Biochemist: The target is a bacterial Pleckstrin homology domain-containing protein from Flavobacteriales: MPTILKYIILKNKNTPILFPREPFSHFEIAKNLGGVKSAGFCIIHFTEGKLKIKCFGDSSTLKIKSNPKEDIEIIKNFIINKY

The starting nanobody, numbered sequentially along its chain, is: QVQLVESGGGLVQAGGSLRLSCAASGRPFIRGLMGWFRQAPGKEREIVGAILLGLGITYYADSVRGRVTISRDYAQNTVYLQMNSLKPEDTAVYYCAAVVLSSGSNIFSASVYAYWGQGTQVTVSS

This is the structural model for those sequences.
Amino acid sequence: MPTILKYIILKNKNTPILFPREPFSHFEIAKNLGGVKSAGFCIIHFTEGKLKIKCFGDSSTLKIKSNPKEDIEIIKNFIINKY
Amino acid sequence: QVQLVESGGGLVQAGGSLRLSCAASGRPFIRGLMGWFRQAPGKEREIVGAILLGLGITYYADSVRGRVTISRDYAQNTVYLQMNSLKPEDTAVYYCAAVVLSSGSNIFSASVYAYWGQGTQVTVSS
Repeated sequence: MPTILKYIILKNKNTPILFPREPFSHFEIAKNLGGVKSAGFCIIHFTEGKLKIKCFGDSSTLKIKSNPKEDIEIIKNFIINKY
Repeated sequence: QVQLVESGGGLVQAGGSLRLSCAASGRPFIRGLMGWFRQAPGKEREIVGAILLGLGITYYADSVRGRVTISRDYAQNTVYLQMNSLKPEDTAVYYCAAVVLSSGSNIFSASVYAYWGQGTQVTVSS
């Protein structure tokens, strides 16, 4: 089963932060960071040999929705450039 | 440059277990993709599984799903392939391979991987 992660996208430079669903809330991760432009959940996996990312949902603790199309590209570029 | 060395192969009875190791020298395993491939006699290399090292995201081929686990040890710069419930059809030379991931890469294709180990033989008797 693919692992579901939480994420936030910071307004500052569109920086993504990905973290486990437990025990972390979106608020706990974001509370001492700058503004958050989107937040939600993601699945990162390989399909047909290619890296695929799915983003969905919202953060009830931050009251912010995901922006899936933009968030996917931000996270993908981050993974390729950092990992 | 990165050099990869596999170890842990050998002869095992069907139903048994083996753990293969892939030790890297040179660049640390903190970034990129590490794949395990196998090649049986007369067949092409096929992916067994892979791990995206920075996030620990794993992939397993259907033929081994549920029977293998890939793990990593950053301190020893080593990736492991734990194989359980081995079958005679798992008999092959097992290779580890590495690449820096790029957009659009097909990780199932051996040609994508830049660095390869020399292989370790796994033989599963019936």

All structures and effects here come from computation rather than experiment.

With this nanobody as the template, do L52F, L55P and L101V leave binding intact?

Structural biologist: No, they severely impair predicted binding. In the template's CDR2, L52 rests against target F46 and I79, and L55 against target I79 and Y83. Proline may distort this hydrophobic loop, but the mutant has no reliable pose to inspect.

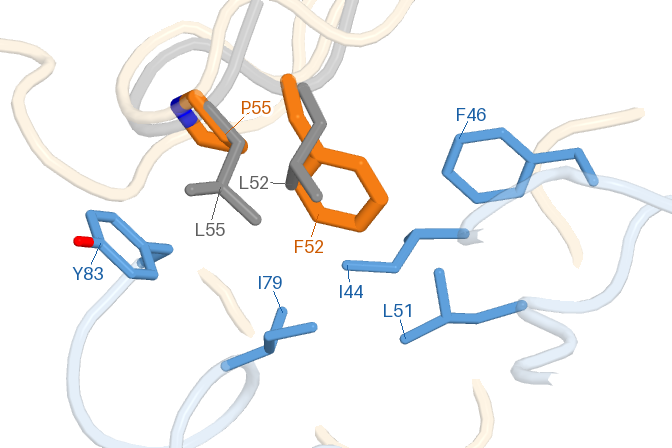
L55P and L52F near target F46, I79 and Y83, with old side chains gray, new ones orange and target residues blue. Each close-up shows one of several predicted models, with close polar atoms joined by dashes; the text goes by what most predictions agree on, which may be fewer bonds.

Biochemist: If S103F and A114D were the only changes, would binding remain the same?

Structural biologist: No, it is predicted to decrease. Binder S103 grazes target I80, while binder A114 makes no lasting contact. The mutant cannot be placed confidently, and the contacts don't explain the loss.

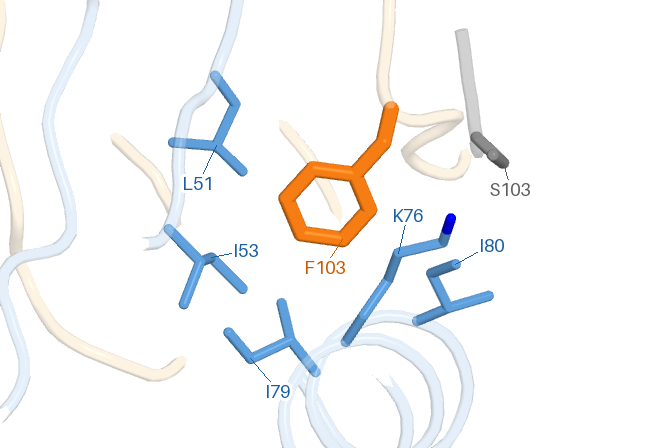
S103F near target L51, I53, K76, I79 and I80.

Biochemist: Are L33Y, G104K and N106H together favourable or unfavourable?

Structural biologist: Strongly unfavourable in the prediction, with no dependable pose. Binder L33 lies against target F46, where tyrosine may be too bulky. The other two positions only skim the target's E48–K50 stretch, though losing glycine could strain CDR3.

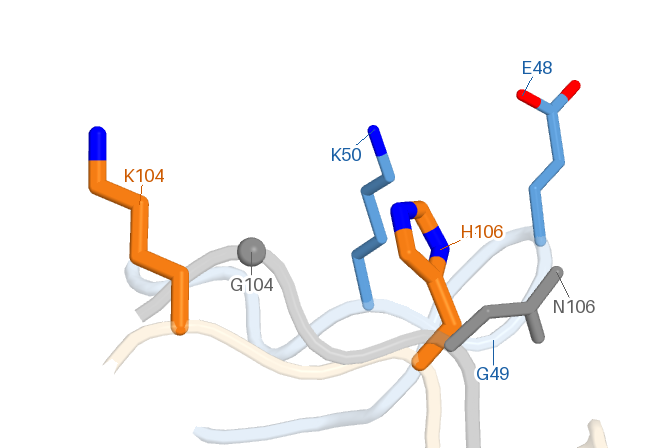
N106H and G104K beside target E48, G49 and K50.

Biochemist: Would L33V, G54E, I57Q and I107H leave binding unaffected?

Structural biologist: No, computed binding drops steeply. Binder I57 covers target I44, and binder L33 and I107 meet target F46. The new pose is uncertain, but polar glutamine and histidine probably suit that greasy surface poorly.

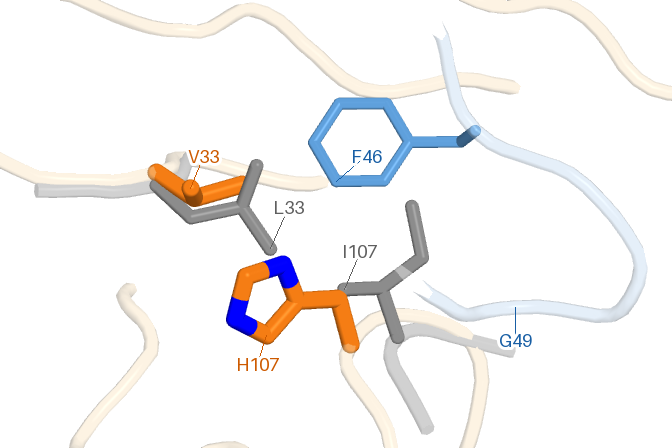
I107H and L33V near target F46 and G49.

Biochemist: Would you expect G104R, S105P, N106R and F108L to loosen the hold?

Structural biologist: Yes, the modelled hold loosens greatly, and no clear pose emerges. This CDR3 segment runs along target E48–K50, with binder F108 against target E48 and G49. Removing glycine and adding proline may reshape it.

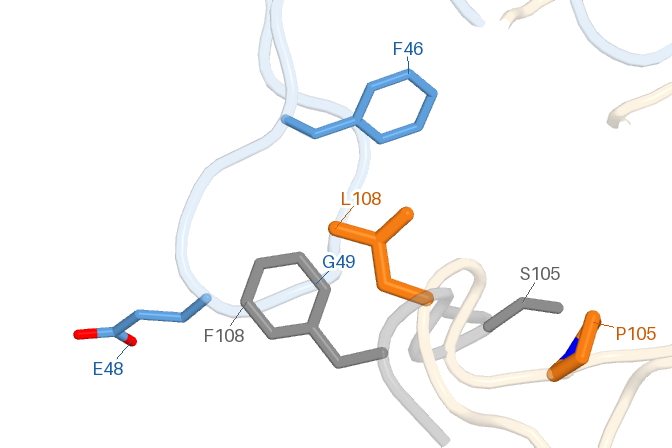
F108L and S105P near target F46, E48 and G49.

Biochemist: Does the mutant with S102I, N106P and F108Q improve on the template?

Structural biologist: No, predicted binding declines. The binder loses the ring lying over target E48 and G49, while the other positions had only glancing contacts. Without a trustworthy pose, the cause stays open.

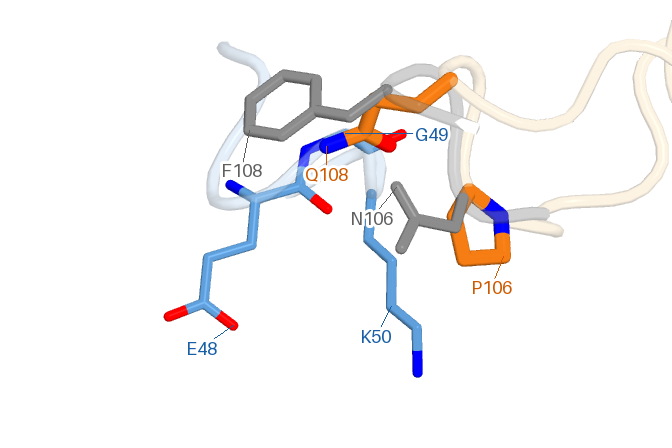
F108Q and N106P beside target E48, G49 and K50.

Biochemist: Do S103F, N106D and F108R leave binding intact?

Structural biologist: Yes, and they improve it in the prediction, so this becomes the template. Where serine only brushed target I80, binder F103 nestles among target L51, I53, K76 and I80, between a strand and a helix. Binder R108 keeps the old ring's contacts and adds a hydrogen bond to target E48's backbone, while binder D106 stays peripheral. Burying F103 plausibly helps, but S103F fared worse alongside A114D, so the credit belongs to the combination.

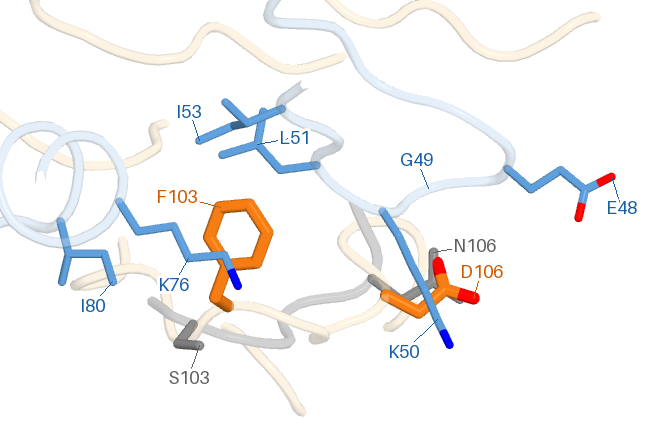
S103F and N106D with target E48–L51, I53, K76 and I80.

Biochemist: With only L55G, L101Q and S105K added, would binding stay the same?

Structural biologist: No, it is expected to fall sharply, and the pose is unresolved. In this template, L55 meets target I79 and L101 meets target L51. Glycine and glutamine probably give up that hydrophobic packing.

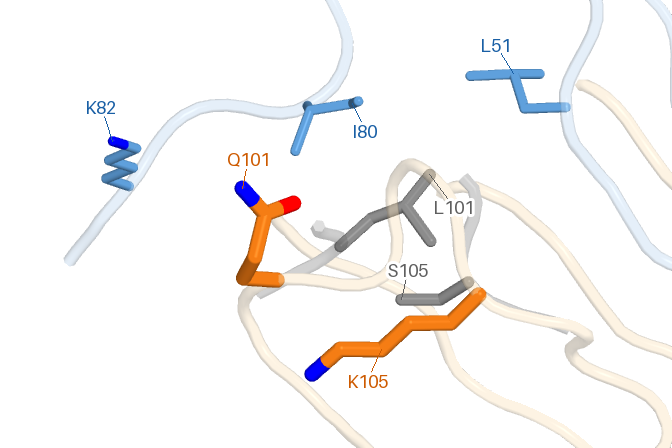
L101Q and S105K with target L51, I80 and K82.

Biochemist: Is the combination L33E, Y59H, V100L and S105A favourable or unfavourable?

Structural biologist: Very unfavourable, as computed. Binder Y59 leans on target F46, with binder L33 close by. A charge and a smaller, more polar ring may suit that phenylalanine badly, although no convincing pose shows this.

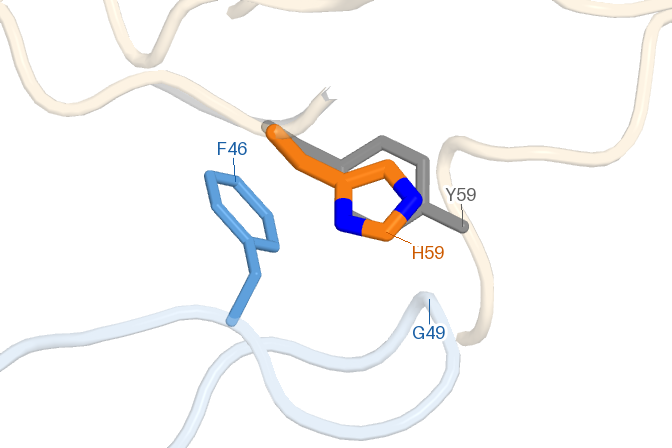
Y59H near target F46 and G49.

Biochemist: Is it true that R31I, Y59I, V100S and L101S leave binding unaffected?

Structural biologist: No, predicted binding plunges. The binder loses the Y59 ring against target F46 and the L101 side chain against target L51. Serine likely covers less nonpolar surface, but the mutant's placement is uncertain.

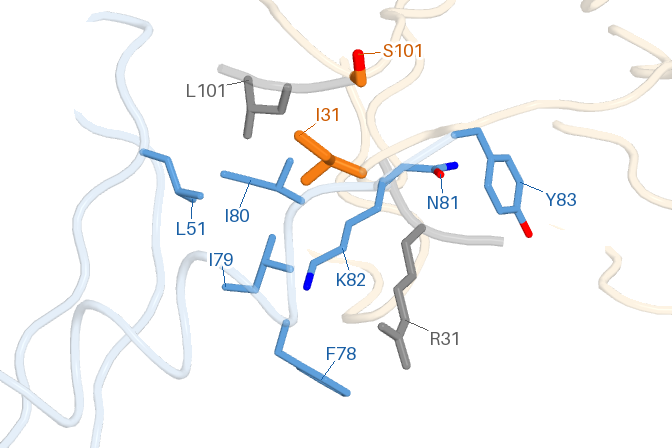
R31I and L101S with target L51 and F78–Y83.

Biochemist: Should L101V and G104D loosen the hold?

Structural biologist: No, the modelled hold tightens, and both enter the template. Binder residue 101 switches from target L51 to I79. Binder G32 gains a backbone hydrogen bond with target Y83, binder L33 settles against target F46, and binder F103 also reaches target I79. The new aspartate only grazes target K50. Valine may allow closer seating here, though neither mutation is tested alone.

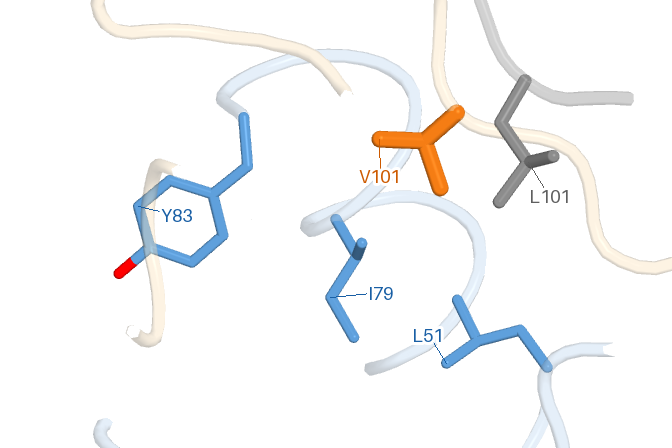
L101V near target L51, I79 and Y83.

Biochemist: Does the mutant with R31F and I107D bind better?

Structural biologist: No, computed binding is far weaker, with no credible pose. Binder R31 lies along target K82 and Y83. Binder I107 contacts target F46 and forms a backbone hydrogen bond with target G49, so aspartate there may bury a charge at considerable cost.

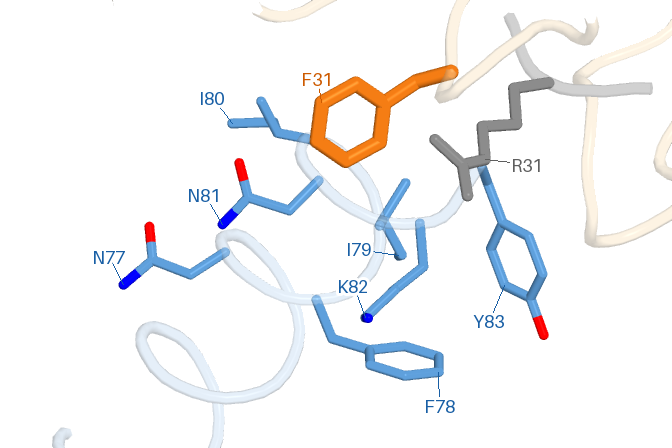
R31F beside target N77–Y83.

Biochemist: Do G54P, L55D, I57V and F103G leave binding intact?

Structural biologist: No, they are predicted to impair it badly. F103G removes the ring between the target's strand and helix, and L55D puts a charge where leucine met target I79 and Y83. Either could matter, but the new pose is undetermined.

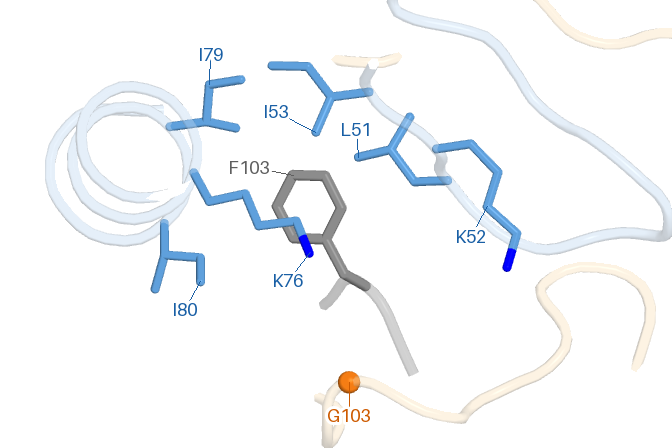
F103G with target L51, I53, K76, I79 and I80.

Biochemist: If L52F and I107L were the only differences, would binding remain the same?

Structural biologist: No, it decreases in the model. Binder F52 adds target I79 and Y83 to leucine's contact with target L51, but binder L55 loses target I79, binder L33 loses target F46, and binder G32 loses its hydrogen bond. Binder L107 keeps its backbone bond to target G49 without the packing. The larger ring may crowd out its neighbours.

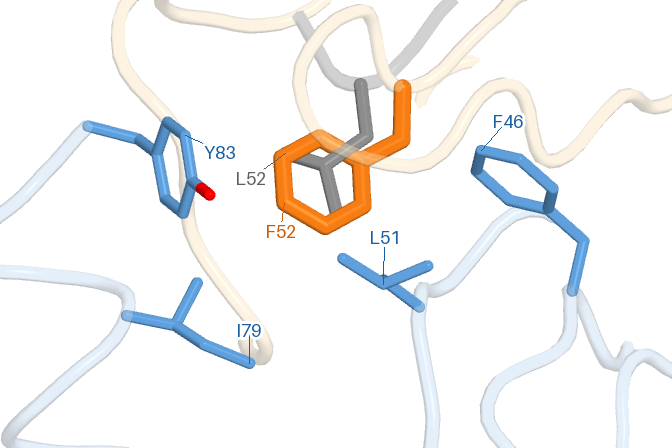
L52F among target F46, L51, I79 and Y83.

Biochemist: Are V101L, F103L and D104E favourable or unfavourable?

Structural biologist: Unfavourable, by prediction. Binder L103 retains only target K76 and I80, and binder residue 101 leaves target I79. The pose shifts, and binder R31 and G32 lose their contacts with target Y83. Binder E104 gains a salt bridge to target K76, apparently too little compensation.

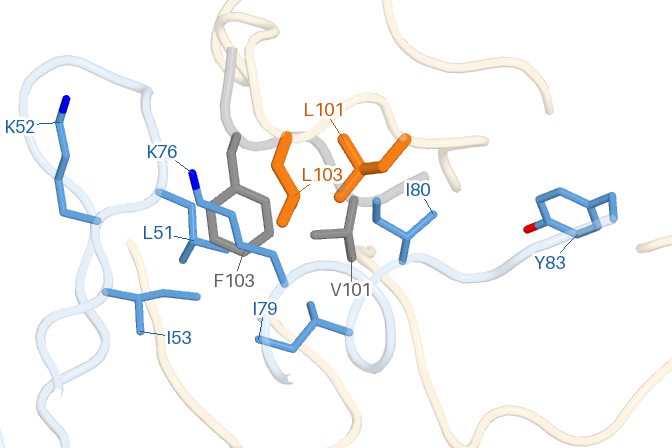
F103L and V101L with target L51, I53, K76, I79 and I80.

Biochemist: Would binding be unaffected by L33E, G54N, D104E and I107V?

Structural biologist: No, a large drop is predicted, with no settled pose. Binder L33 and I107 both touch target F46. Both mutants containing L33E fare badly, suggesting that this ring tolerates a neighbouring carboxylate poorly.

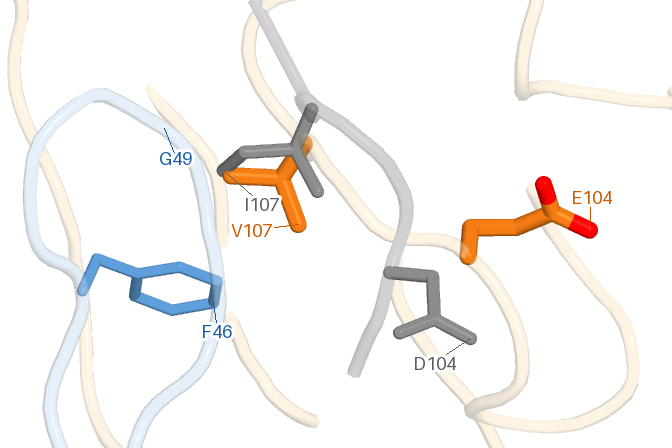
I107V and D104E with target F46 and G49.

Biochemist: Would you expect R31K, I57V, V100P and I107V to loosen the hold?

Structural biologist: No, the predicted hold tightens, and all four join the template. Binder V57 adds target H45 to I44 and F46, and binder V107 preserves isoleucine's packing and backbone bond. Binder K31 keeps target Y83 but loses K82. Binder residue 100 still has no steady contact, though proline might stiffen CDR3. These small differences don't single out a cause.

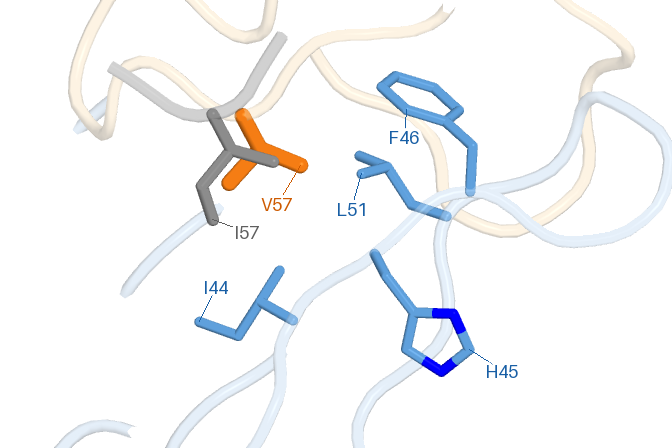
I57V near target I44, H45, F46 and L51.

Biochemist: Does the mutant with G54T, T58I, D106P and R108S improve on the template?

Structural biologist: No, modelled binding declines. Serine at binder position 108 loses arginine's hydrogen bond and packing at target E48 and G49, probably for lack of reach. Binder residue 106 moves from target G49 to K50, and binder L55 loses target I79, although binder Y59 gains target G49.

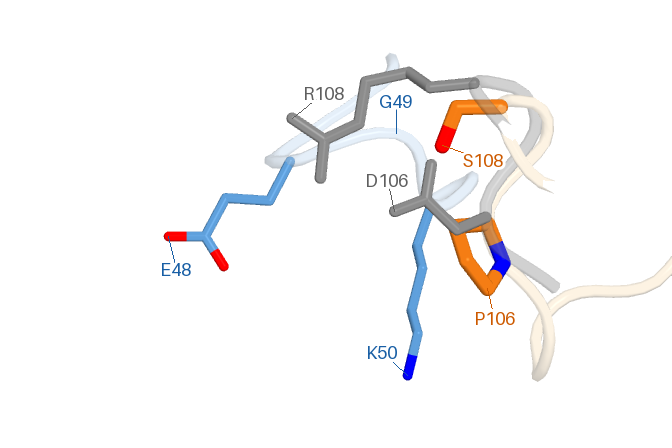
D106P and R108S beside target E48, G49 and K50.

Biochemist: Which design is best overall?

Structural biologist: The template carrying R31K, I57V, V100P, L101V, S103F, G104D, N106D, I107V and F108R. It is predicted to bind far better than the start, with moderate confidence in its interface: QVQLVESGGGLVQAGGSLRLSCAASGRPFIKGLMGWFRQAPGKEREIVGAILLGLGVTYYADSVRGRVTISRDYAQNTVYLQMNSLKPEDTAVYYCAAVPVSFDSDVRSASVYAYWGQGTQVTVSS

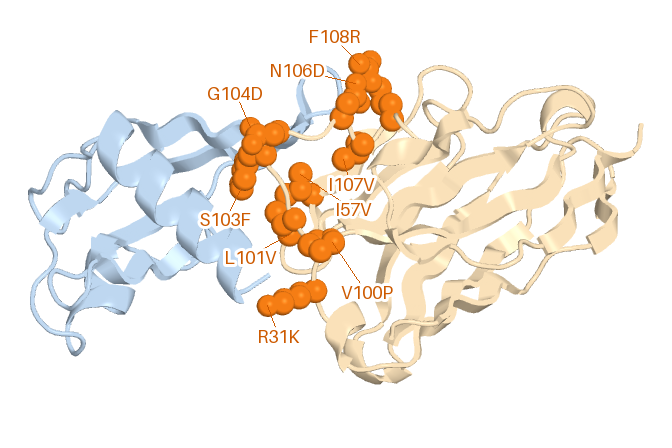
The final complex, with the target pale blue, the binder pale orange and changed side chains as orange spheres.

Biochemist: What does this target want from a binder?

Structural biologist: The predictions favour well-fitted hydrophobic coverage. Binder F103 spans target L51, I53, K76, I79 and I80. Binder L33, V57, Y59 and V107 surround target F46, while the binder's aliphatic L52, L55 and V101 cover target L51, I79, I80 and Y83. At the edge, they favour hydrogen bonds to the target's backbone, from binder V107 to target G49 and from binder R108 to target E48.

They disfavour mutants with acidic residues at binder positions 33, 55 or 107, an aromatic ring at 52, or a smaller replacement for F103. Because the mutations always come in groups, each of these preferences remains an inference.